# Nanobody mutations against GspF

The target was general secretion pathway protein GspF from Acidiferrobacter.

Target sequence: MHTPVNQEEFLDLLDQAIFETRDMLSMIESEGEDFELGENAGVFEVLERMLVALHTEICAGHHAFGGSALAYTDLLARFRSRIPFADVLEMLNTVQKDGFA

Starting nanobody, numbered sequentially: QVQLVETGGGLVQPGGSLRLSCTASGFMMPFEFENWVRQAPGKGLEWLSGILVSDEEYSYADSVKGRFTISRDNAKNTLYLQMNSLQPDDTAVYFCARLPKQVEWTVTQWMSYWGQGTQVTVSS

In silico complex, binder last:
């Protein structure tokens, strides 16, 4: 996983996170009655909406990098074990806090 | 079809309190993950608090811990957010998201687990 060094690379990684989230939701939808996958649907629905809102904020030029963690930080901390791509979300958060080099 | 309606928003002075309610109606399924989320003007969504019902676990974002309290009343099928010590930075549209443990997917209905939002404005 490449560490983003500018906004364009950050958005690429964010697009990956959105894709992974939507892929989980699609898998849960298609599997339907898989008890283990169904237990995660709520977390991914909340996460998807938050990631899309972040993407919109960045593209609109309303997002500041550096200093503050991303808005999903506490959700991620609570549900990390349920998110197979948590490393992507953590990388985004690290870059957000540190800012671009 | 679940319908969620948030109420209790409004204009309040700094230091004030509000209690938000999120009442579910229509076709009812047991909720497993019940949440409050907010969106400040021109900002993304911020997760504030959630209940994982089967574990009876209550969680809060650091930004609201100690000031906000999430609760639910099963008899009224209502989720609450008690907000104390409100400050201008708490100004936002507040949404509830109440999700079942297992989702029986129908085409197009997953967005119905979110309310329409209620405006909270904290200003002098």
């Amino acid at each position: 996983m490449h560490t983003p060094v500018n906004q364009e690379e950050f958005l690429d990684l964010l697009d990956q996170a959105i894709f992974e989230t939507r892929d989980m939701l699609s898998m849960i939808e298609s599997e339907g009655e898989d008890f283990e996958l169904g237990e995660n649907a709520g977390v991914f629905e909340v996460l998807e909406r938050m990631l899309v809102a972040l993407h919109t904020e960045i593209c609109a030029g309303h997002h500041a990098f550096g200093g503050s963690a991303l808005a999903y930080t506490d959700l991620l901390a609570r549900f990390r074990s349920r998110i197979p791509f948590a490393d992507v979300l953590e990388m985004l958060n690290t870059v957000q806090k540190d800012g671009f080099a | 079809q679940v319908q969620l309606v948030e109420t209790g928003g409004g204009l309040v002075q700094p230091g004030g309190s509000l209690r938000l309610s999120c009442t579910a109606s229509g076709f009812m399924m047991p909720f497993e993950f019940e949440n409050w989320v907010r969106q400040a003007p021109g900002k993304g969504l911020e997760w504030l608090s959630g209940i994982l019902v089967s574990d009876e676990e209550y969680s809060y974002a650091d930004s609201v811990k100690g000031r906000f309290t999430i609760s639910r009343d099963n008899a009224k099928n209502t989720l609450y957010l008690q907000m104390n010590s409100l400050q201008p930075d708490d100004t936002a549209v507040y949404f509830c998201a109440r999700l079942p443990k297992q989702v029986e997917w129908t085409v197009t209905q997953w967005m119905s687990y979110w309310g329409q939002g209620t405006q909270v404005t904290v200003s002098s």

All structures and binding effects here come from predictions, not measurements.

## Arginine for Leu52

With arginine in place of Leu52 in CDR2, the mutant likely ranked below the template (the best design so far) as a binder. The leucine had grazed target Phe79 and Arg82, and the mutant could not be placed reliably. Repulsion from Arg82 was one possible cause.

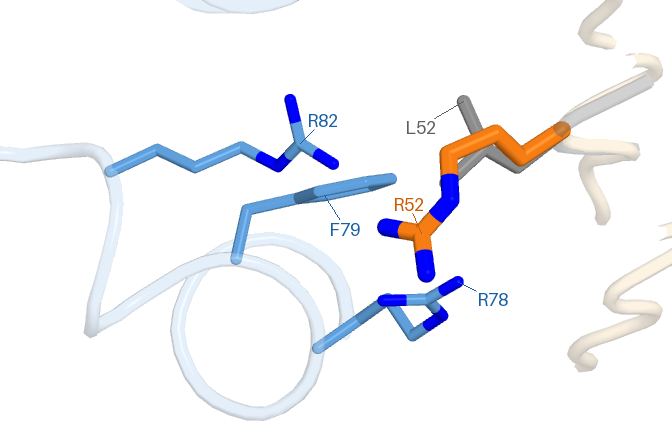
Arginine (orange) in place of Leu52 (gray), overlaid on the template's pose, with target Arg78, Phe79 and Arg82 in blue. Here and below, any dashes link polar atoms that lie close in one sampled model; the text goes by what most predictions agree on, which may be fewer bonds.

## Asparagine for Leu52

Asparagine was tried in place of Leu52; binding dropped, per the model. No dependable pose emerged, but a small amide may have offered target Phe79 too little nonpolar surface.

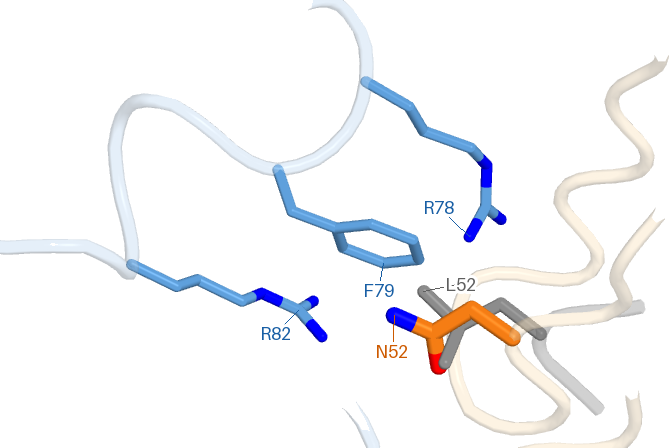
Asparagine in place of Leu52, with target Arg78, Phe79 and Arg82.

## Threonine for Phe33, lysine for Tyr113

With threonine in place of Phe33 (CDR1) and lysine in place of Tyr113 (CDR3), the binder was predicted to hold the target less firmly. Phe33 had rested against target Gly42, Val43 and Phe79, while Tyr113 had no consistent partner. Uncovering that nonpolar patch was a plausible cost, though the pose was uncertain and neither mutation was tested alone.

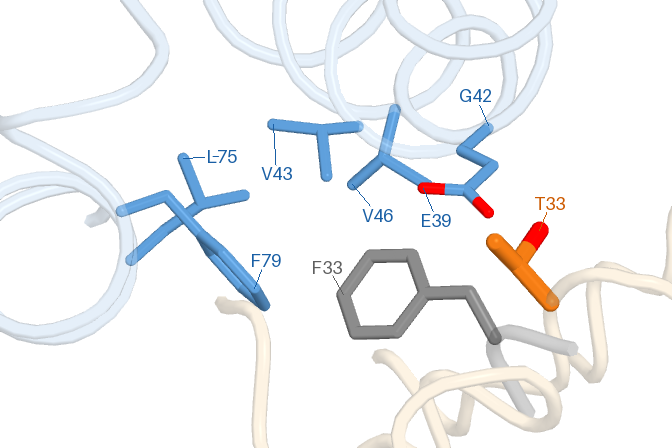
Threonine in place of Phe33, with target Gly42, Val43 and Phe79.

## Tyrosine for Phe33, threonine for Trp105

When it came to tyrosine in place of Phe33 and threonine in place of Trp105 (CDR3), predicted binding got worse. The tryptophan had lain against target Leu25 and Glu29. Losing that ring or burying tyrosine's hydroxyl could have hurt, but there was no trustworthy pose to inspect.

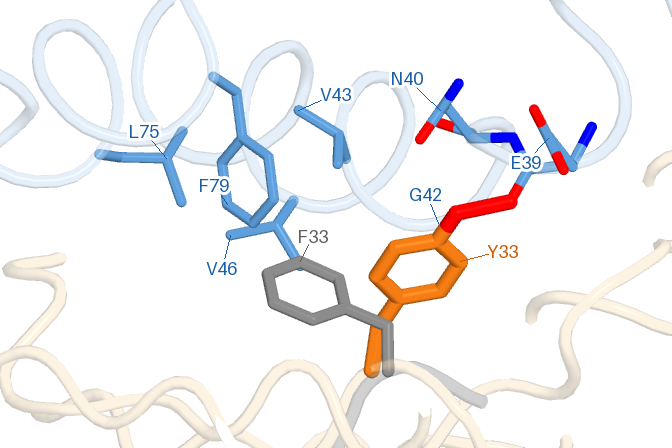
Tyrosine in place of Phe33, with target Gly42, Val43 and Phe79.

## Aspartate for Gln102, leucine for Trp105

With aspartate in place of Gln102 and leucine in place of Trp105, this CDR3 mutant likely ranked alongside the template and was not kept. Gln102 had skimmed target Glu33 and Asp34, and neither new residue made a lasting contact. Binder Leu52, Asp62 and Glu104 settled against target Phe79, Asp74 and Glu29, respectively, perhaps compensating. The tryptophan looked dispensable in this pairing.

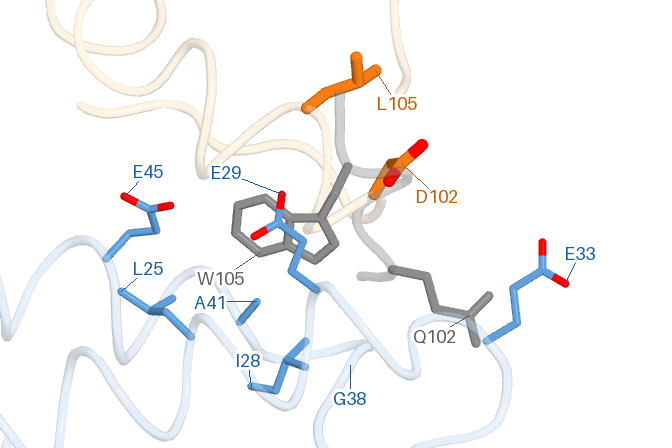
Leucine in place of Trp105 and aspartate in place of Gln102, with target Leu25, Glu29 and Glu33.

## Isoleucine for Asn35

Isoleucine was tried in place of Asn35 in CDR1; modelled binding fell. The asparagine had only just reached target Val46, and the mutant's placement was unresolved. A branched, nonpolar side chain may have fitted poorly here.

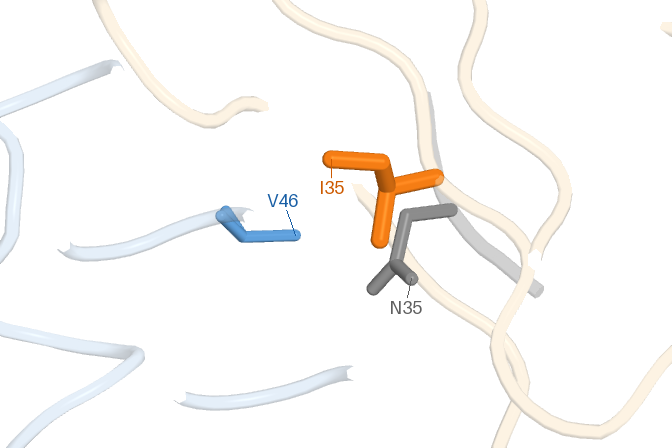
Isoleucine in place of Asn35, with target Val46.

## Glutamate for Ala97

With glutamate in place of Ala97 at the base of CDR3, the binder was expected to grip less firmly. The alanine had no regular target partner and the mutant gave no reliable pose, so contacts did not explain the loss. A larger residue might have disturbed the loop's footing.

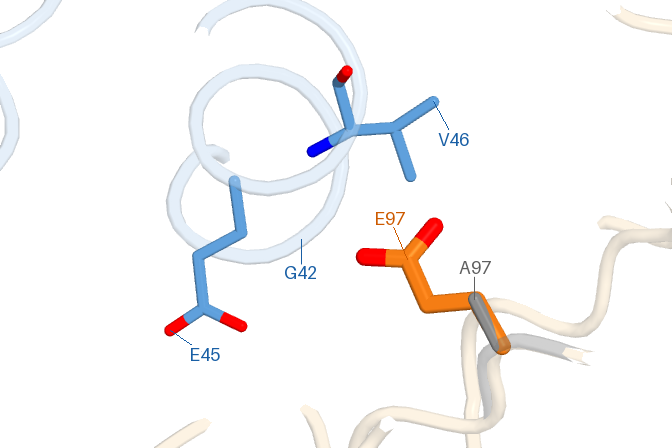
Glutamate in place of Ala97, overlaid on the template's pose, with target Gly42, Glu45 and Val46.

## Tyrosine for Phe33, aspartate for Glu57

As for tyrosine in place of Phe33 and aspartate in place of Glu57 (CDR2), computed binding got worse. Glu57 had formed a salt bridge with target Arg78, which the shorter aspartate might have struggled to reach. The tyrosine again brought a hydroxyl to a nonpolar patch. Without a settled pose, either explanation remained possible.

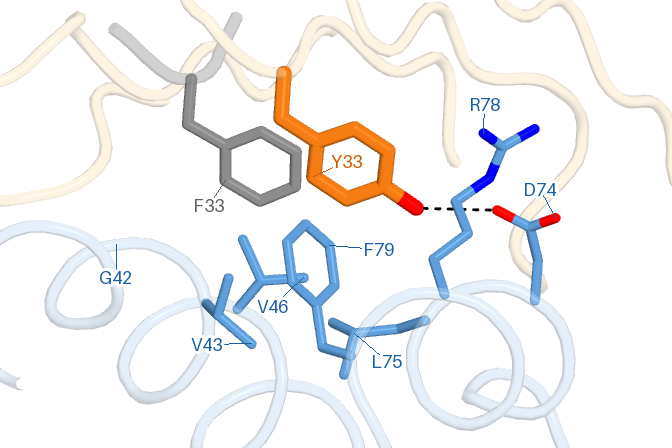
Tyrosine in place of Phe33, with target Gly42, Val43, Arg78 and Phe79.

## Tryptophan for Ala97, threonine for Gln102

With tryptophan in place of Ala97 and threonine in place of Gln102, the mutant ranked below the template in predicted binding. Of the original pair, only Gln102 had brushed the target, and the new complex was uncertain. Crowding at binder position 97 would fit both replacements there, though the threonine could have contributed.

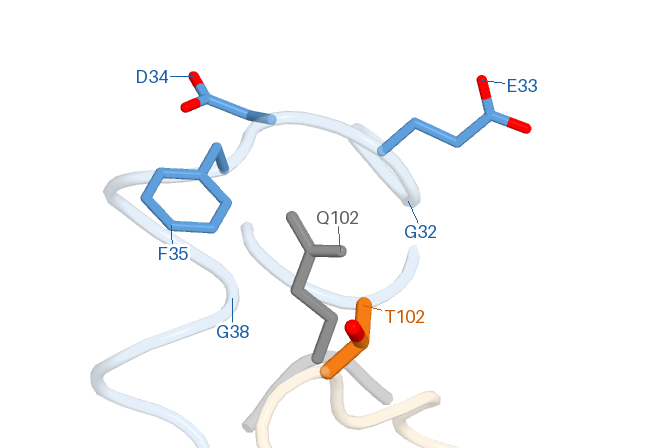
Threonine in place of Gln102, overlaid on the template's pose, with target Glu33, Asp34 and Phe35.

## Isoleucine for Phe33, aspartate for Ser59

Isoleucine was tried in place of Phe33, with aspartate in place of Ser59 (CDR2); binding declined, per the model. The serine had hydrogen bonded to target Arg78. An aspartate could in principle pair with that arginine, but no clear pose showed it doing so. Isoleucine kept position 33 nonpolar while giving up the flat ring, which may have mattered beside target Gly42 and Phe79.

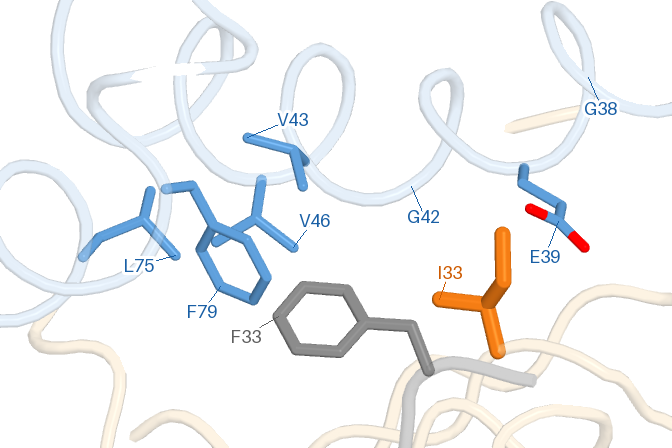
Isoleucine in place of Phe33, with target Gly42, Val43 and Phe79.

## Isoleucines for Leu99 and Lys101

With isoleucine in place of both Leu99 and Lys101 in CDR3, the binder was predicted to hold the target more firmly, and this mutant became the template. Ile99 sat against target Gly42 and Glu45, just as the leucine had. Ile101 gave up the lysine's contact with target Glu39, and binder Ser59 lost its hydrogen bond to target Arg78.

Those changes did not account for the gain. Isoleucine branches close to the backbone and might have steadied the loop, but neither mutation was tested alone.

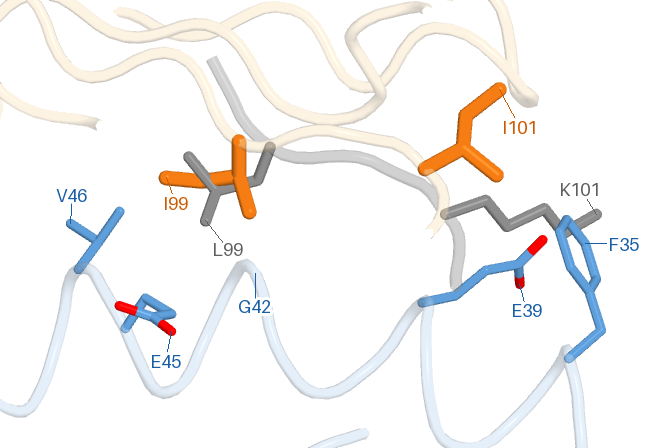
Isoleucines in place of Leu99 and Lys101, with target Glu39, Gly42 and Glu45.

## Threonine for Met28

When it came to threonine in place of Met28 in CDR1, predicted binding stayed where it was. Neither side chain engaged the target consistently, which fitted a position outside the interface. The template kept its methionine.

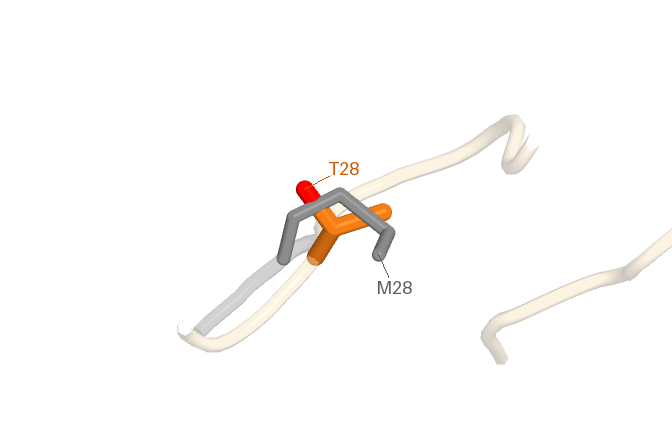
Threonine in place of Met28, with no target residue near enough to draw.

## Tyrosine for Phe33, tryptophan for Ser59

With tyrosine in place of Phe33 and tryptophan in place of Ser59, the mutant likely ranked below the template. In this template, Phe33 nestled among target Gly42, Val43, Val46, Leu75 and Phe79, while Ser59 only grazed target Arg78. The mutant's position was unclear, and the bulky tryptophan could have interfered. Still, tyrosine at position 33 had now fared worse with three different partners, suggesting that its hydroxyl was unwelcome.

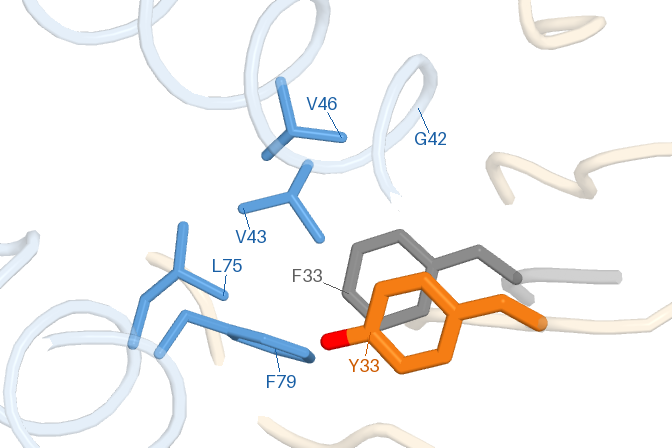
Tyrosine in place of Phe33, with target Gly42, Val43, Val46, Leu75 and Phe79.

## Leucine for Val53, arginine for Val103

Leucine was tried in place of Val53 (CDR2), with arginine in place of Val103 (CDR3); binding rose, per the model, and both were carried forward. Position 53 had no stable target contact before or after. Val103 had skimmed target Glu45, whereas the arginine leaned on target Ala41. A long, positive side chain plausibly suited this acidic neighbourhood, although the leucine's share could not be separated out.

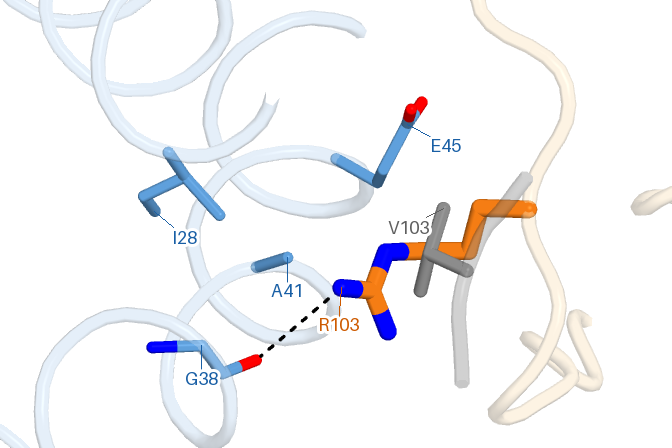
Arginine in place of Val103, with target Ala41 and Glu45.

## Histidine for Glu32, phenylalanine for Ser54

With histidine in place of Glu32 (CDR1) and phenylalanine in place of Ser54 (CDR2), the binder was expected to hold on less firmly. Glu32 had touched target Glu39 and hydrogen bonded to the backbone of target Gly42; the histidine bonded instead to the target backbone at Gly38 and Glu39. Ser54 had brushed target Glu39 and Arg82, while the phenylalanine met target Phe35, as did binder Ile101.

Meanwhile, binder Phe33 lost touch with target Leu75. The added contacts may have come at the expense of the central fit.

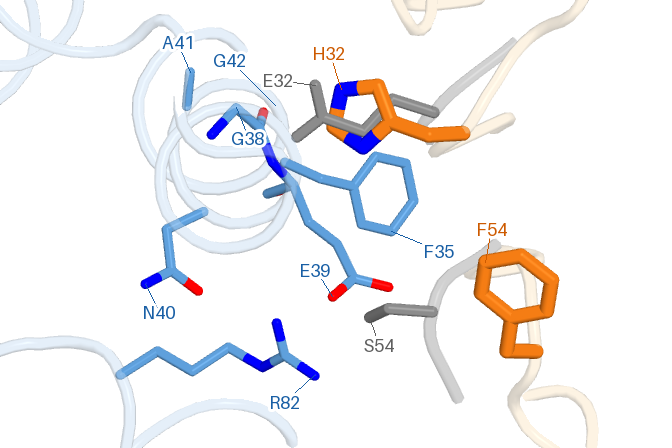
Histidine in place of Glu32 and phenylalanine in place of Ser54, with target Phe35, Gly38, Glu39, Gly42 and Arg82.

## Tryptophan for Phe33, lysine for Ile99

As for tryptophan in place of Phe33 and lysine in place of Ile99, modelled binding got worse. Of the phenylalanine's target partners, the tryptophan kept only Gly42 and Phe79. The lysine met target Gly38 rather than Gly42 and Glu45.

The whole binder shifted: its Trp110 picked up target Leu25, Glu29 and Ala41, while its Leu45 and Tyr113 left target Ala53 and Glu45, respectively. An oversized ring, a charge in a tight space, or both could have displaced it.

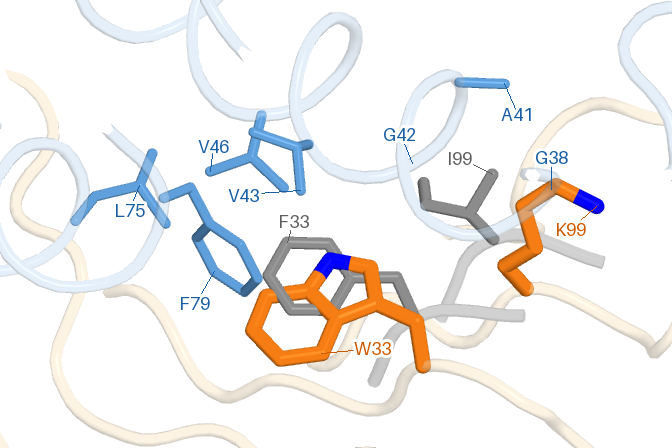
Tryptophan in place of Phe33 and lysine in place of Ile99, with target Gly38, Gly42 and Phe79.

## Aspartate for Ser54, lysine for Ile99

With aspartate in place of Ser54 and lysine in place of Ile99, the mutant was predicted to rank below the template. The aspartate found no lasting partner. The lysine lay along target Gly38, Ala41 and Gly42 without pairing with Glu45.

Binder Trp110 again gained contacts, but binder Phe33 lost target Val46 and Leu75, and binder Tyr113 lost target Glu45. The resemblance to the previous mutant suggested that Lys99 disturbed the central packing, though it was never tested alone.

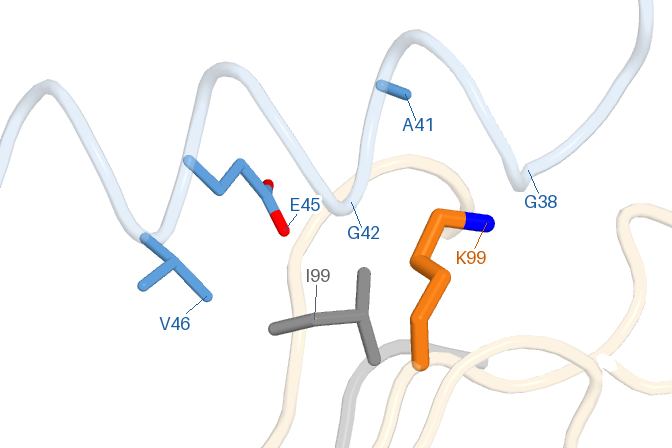
Lysine in place of Ile99, with target Gly38, Ala41, Gly42 and Glu45.

## Histidine for Leu52

Histidine was tried in place of Leu52; binding rose sharply, per the model, and the mutant became the template. The leucine had by now been resting on target Phe79 and Arg82. Histidine kept Phe79, lay against target Glu39 and hydrogen bonded to that residue's backbone. Binder Leu53 also reached Glu39, and binder Trp47 gained a backbone-to-backbone hydrogen bond with target Ala71.

Histidine probably suited the site by combining a compact aromatic ring with a hydrogen-bonding group. Arginine and asparagine, tried on an earlier template, could form hydrogen bonds but lacked the ring.

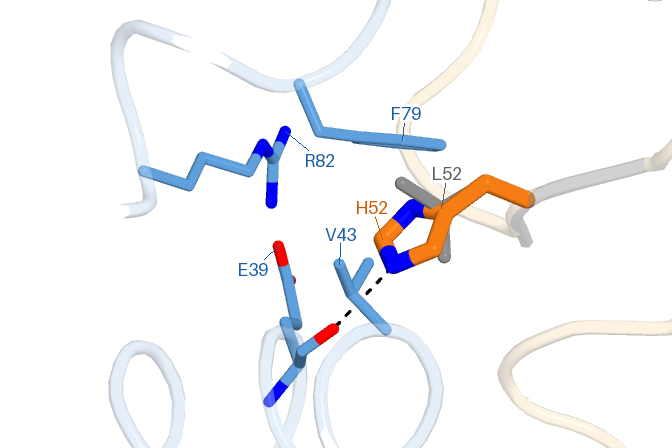
Histidine in place of Leu52, with target Glu39, Val43, Phe79 and Arg82.

## Arginine for Glu32, lysine for Ile99

With arginine in place of Glu32 and lysine in place of Ile99, the binder was predicted to hold the target far less firmly. Glu32 had hydrogen bonded to the target backbone at Ala41 and Gly42, and Ile99 had covered target Gly42 and Glu45. No convincing pose remained. Two long, positive side chains may have spoiled the close approach to this helix, despite its acidic residues.

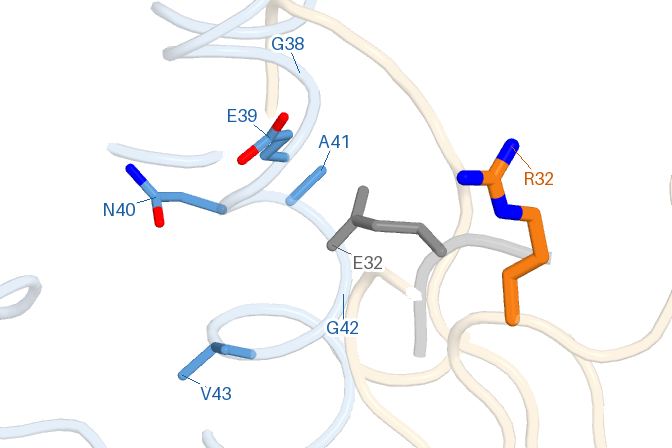
Arginine in place of Glu32, overlaid on the template's pose, with target Glu39, Ala41 and Gly42.

## The final design and what the target favored

The best design was the His52 mutant, which also carried Leu53, Ile99, Ile101 and Arg103. It ranked far above the start in predicted binding, and its interface was modelled with confidence.

Final sequence: QVQLVETGGGLVQPGGSLRLSCTASGFMMPFEFENWVRQAPGKGLEWLSGIHLSDEEYSYADSVKGRFTISRDNAKNTLYLQMNSLQPDDTAVYFCARIPIQREWTVTQWMSYWGQGTQVTVSS

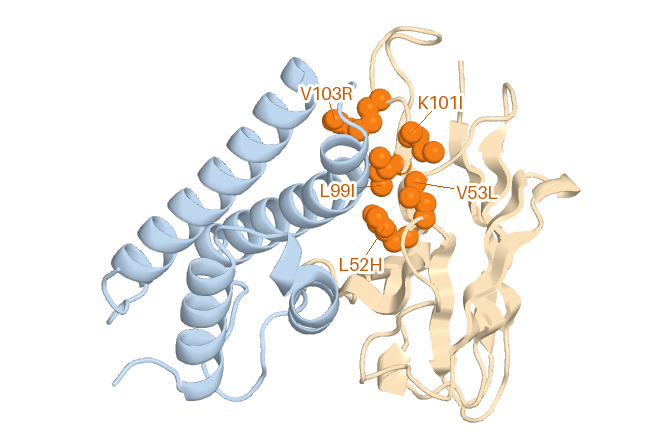
The final complex, with the target pale blue, the binder pale orange and side chains that differ from the start as orange spheres.

The predictions favored a nonpolar centre, with binder Phe33 against target Gly42, Val43, Val46, Leu75 and Phe79. The binder's framework residues Leu45, Trp47 and Trp114, which were never varied, extended that surface over target Arg49, Met50 and Ala53. The clearest single preference was histidine at binder position 52, bridging target Phe79 and the Glu39 backbone.

Around this centre, the favored binder had Glu32 bonded to the target backbone at Ala41 and Gly42, and a branched, nonpolar Ile99 over target Gly42 and Glu45. Binder Arg103 and Asp55 formed salt bridges with target Glu45 and Arg78, respectively, and the small, polar binder Ser54 hydrogen bonded to target Arg82.

The predictions disfavored arginine or asparagine at binder position 52, isoleucine at 35 and larger residues at 97. On the weaker evidence of paired mutations, they also argued against replacing Phe33, Glu32 or Ser54, and against lysine at 99.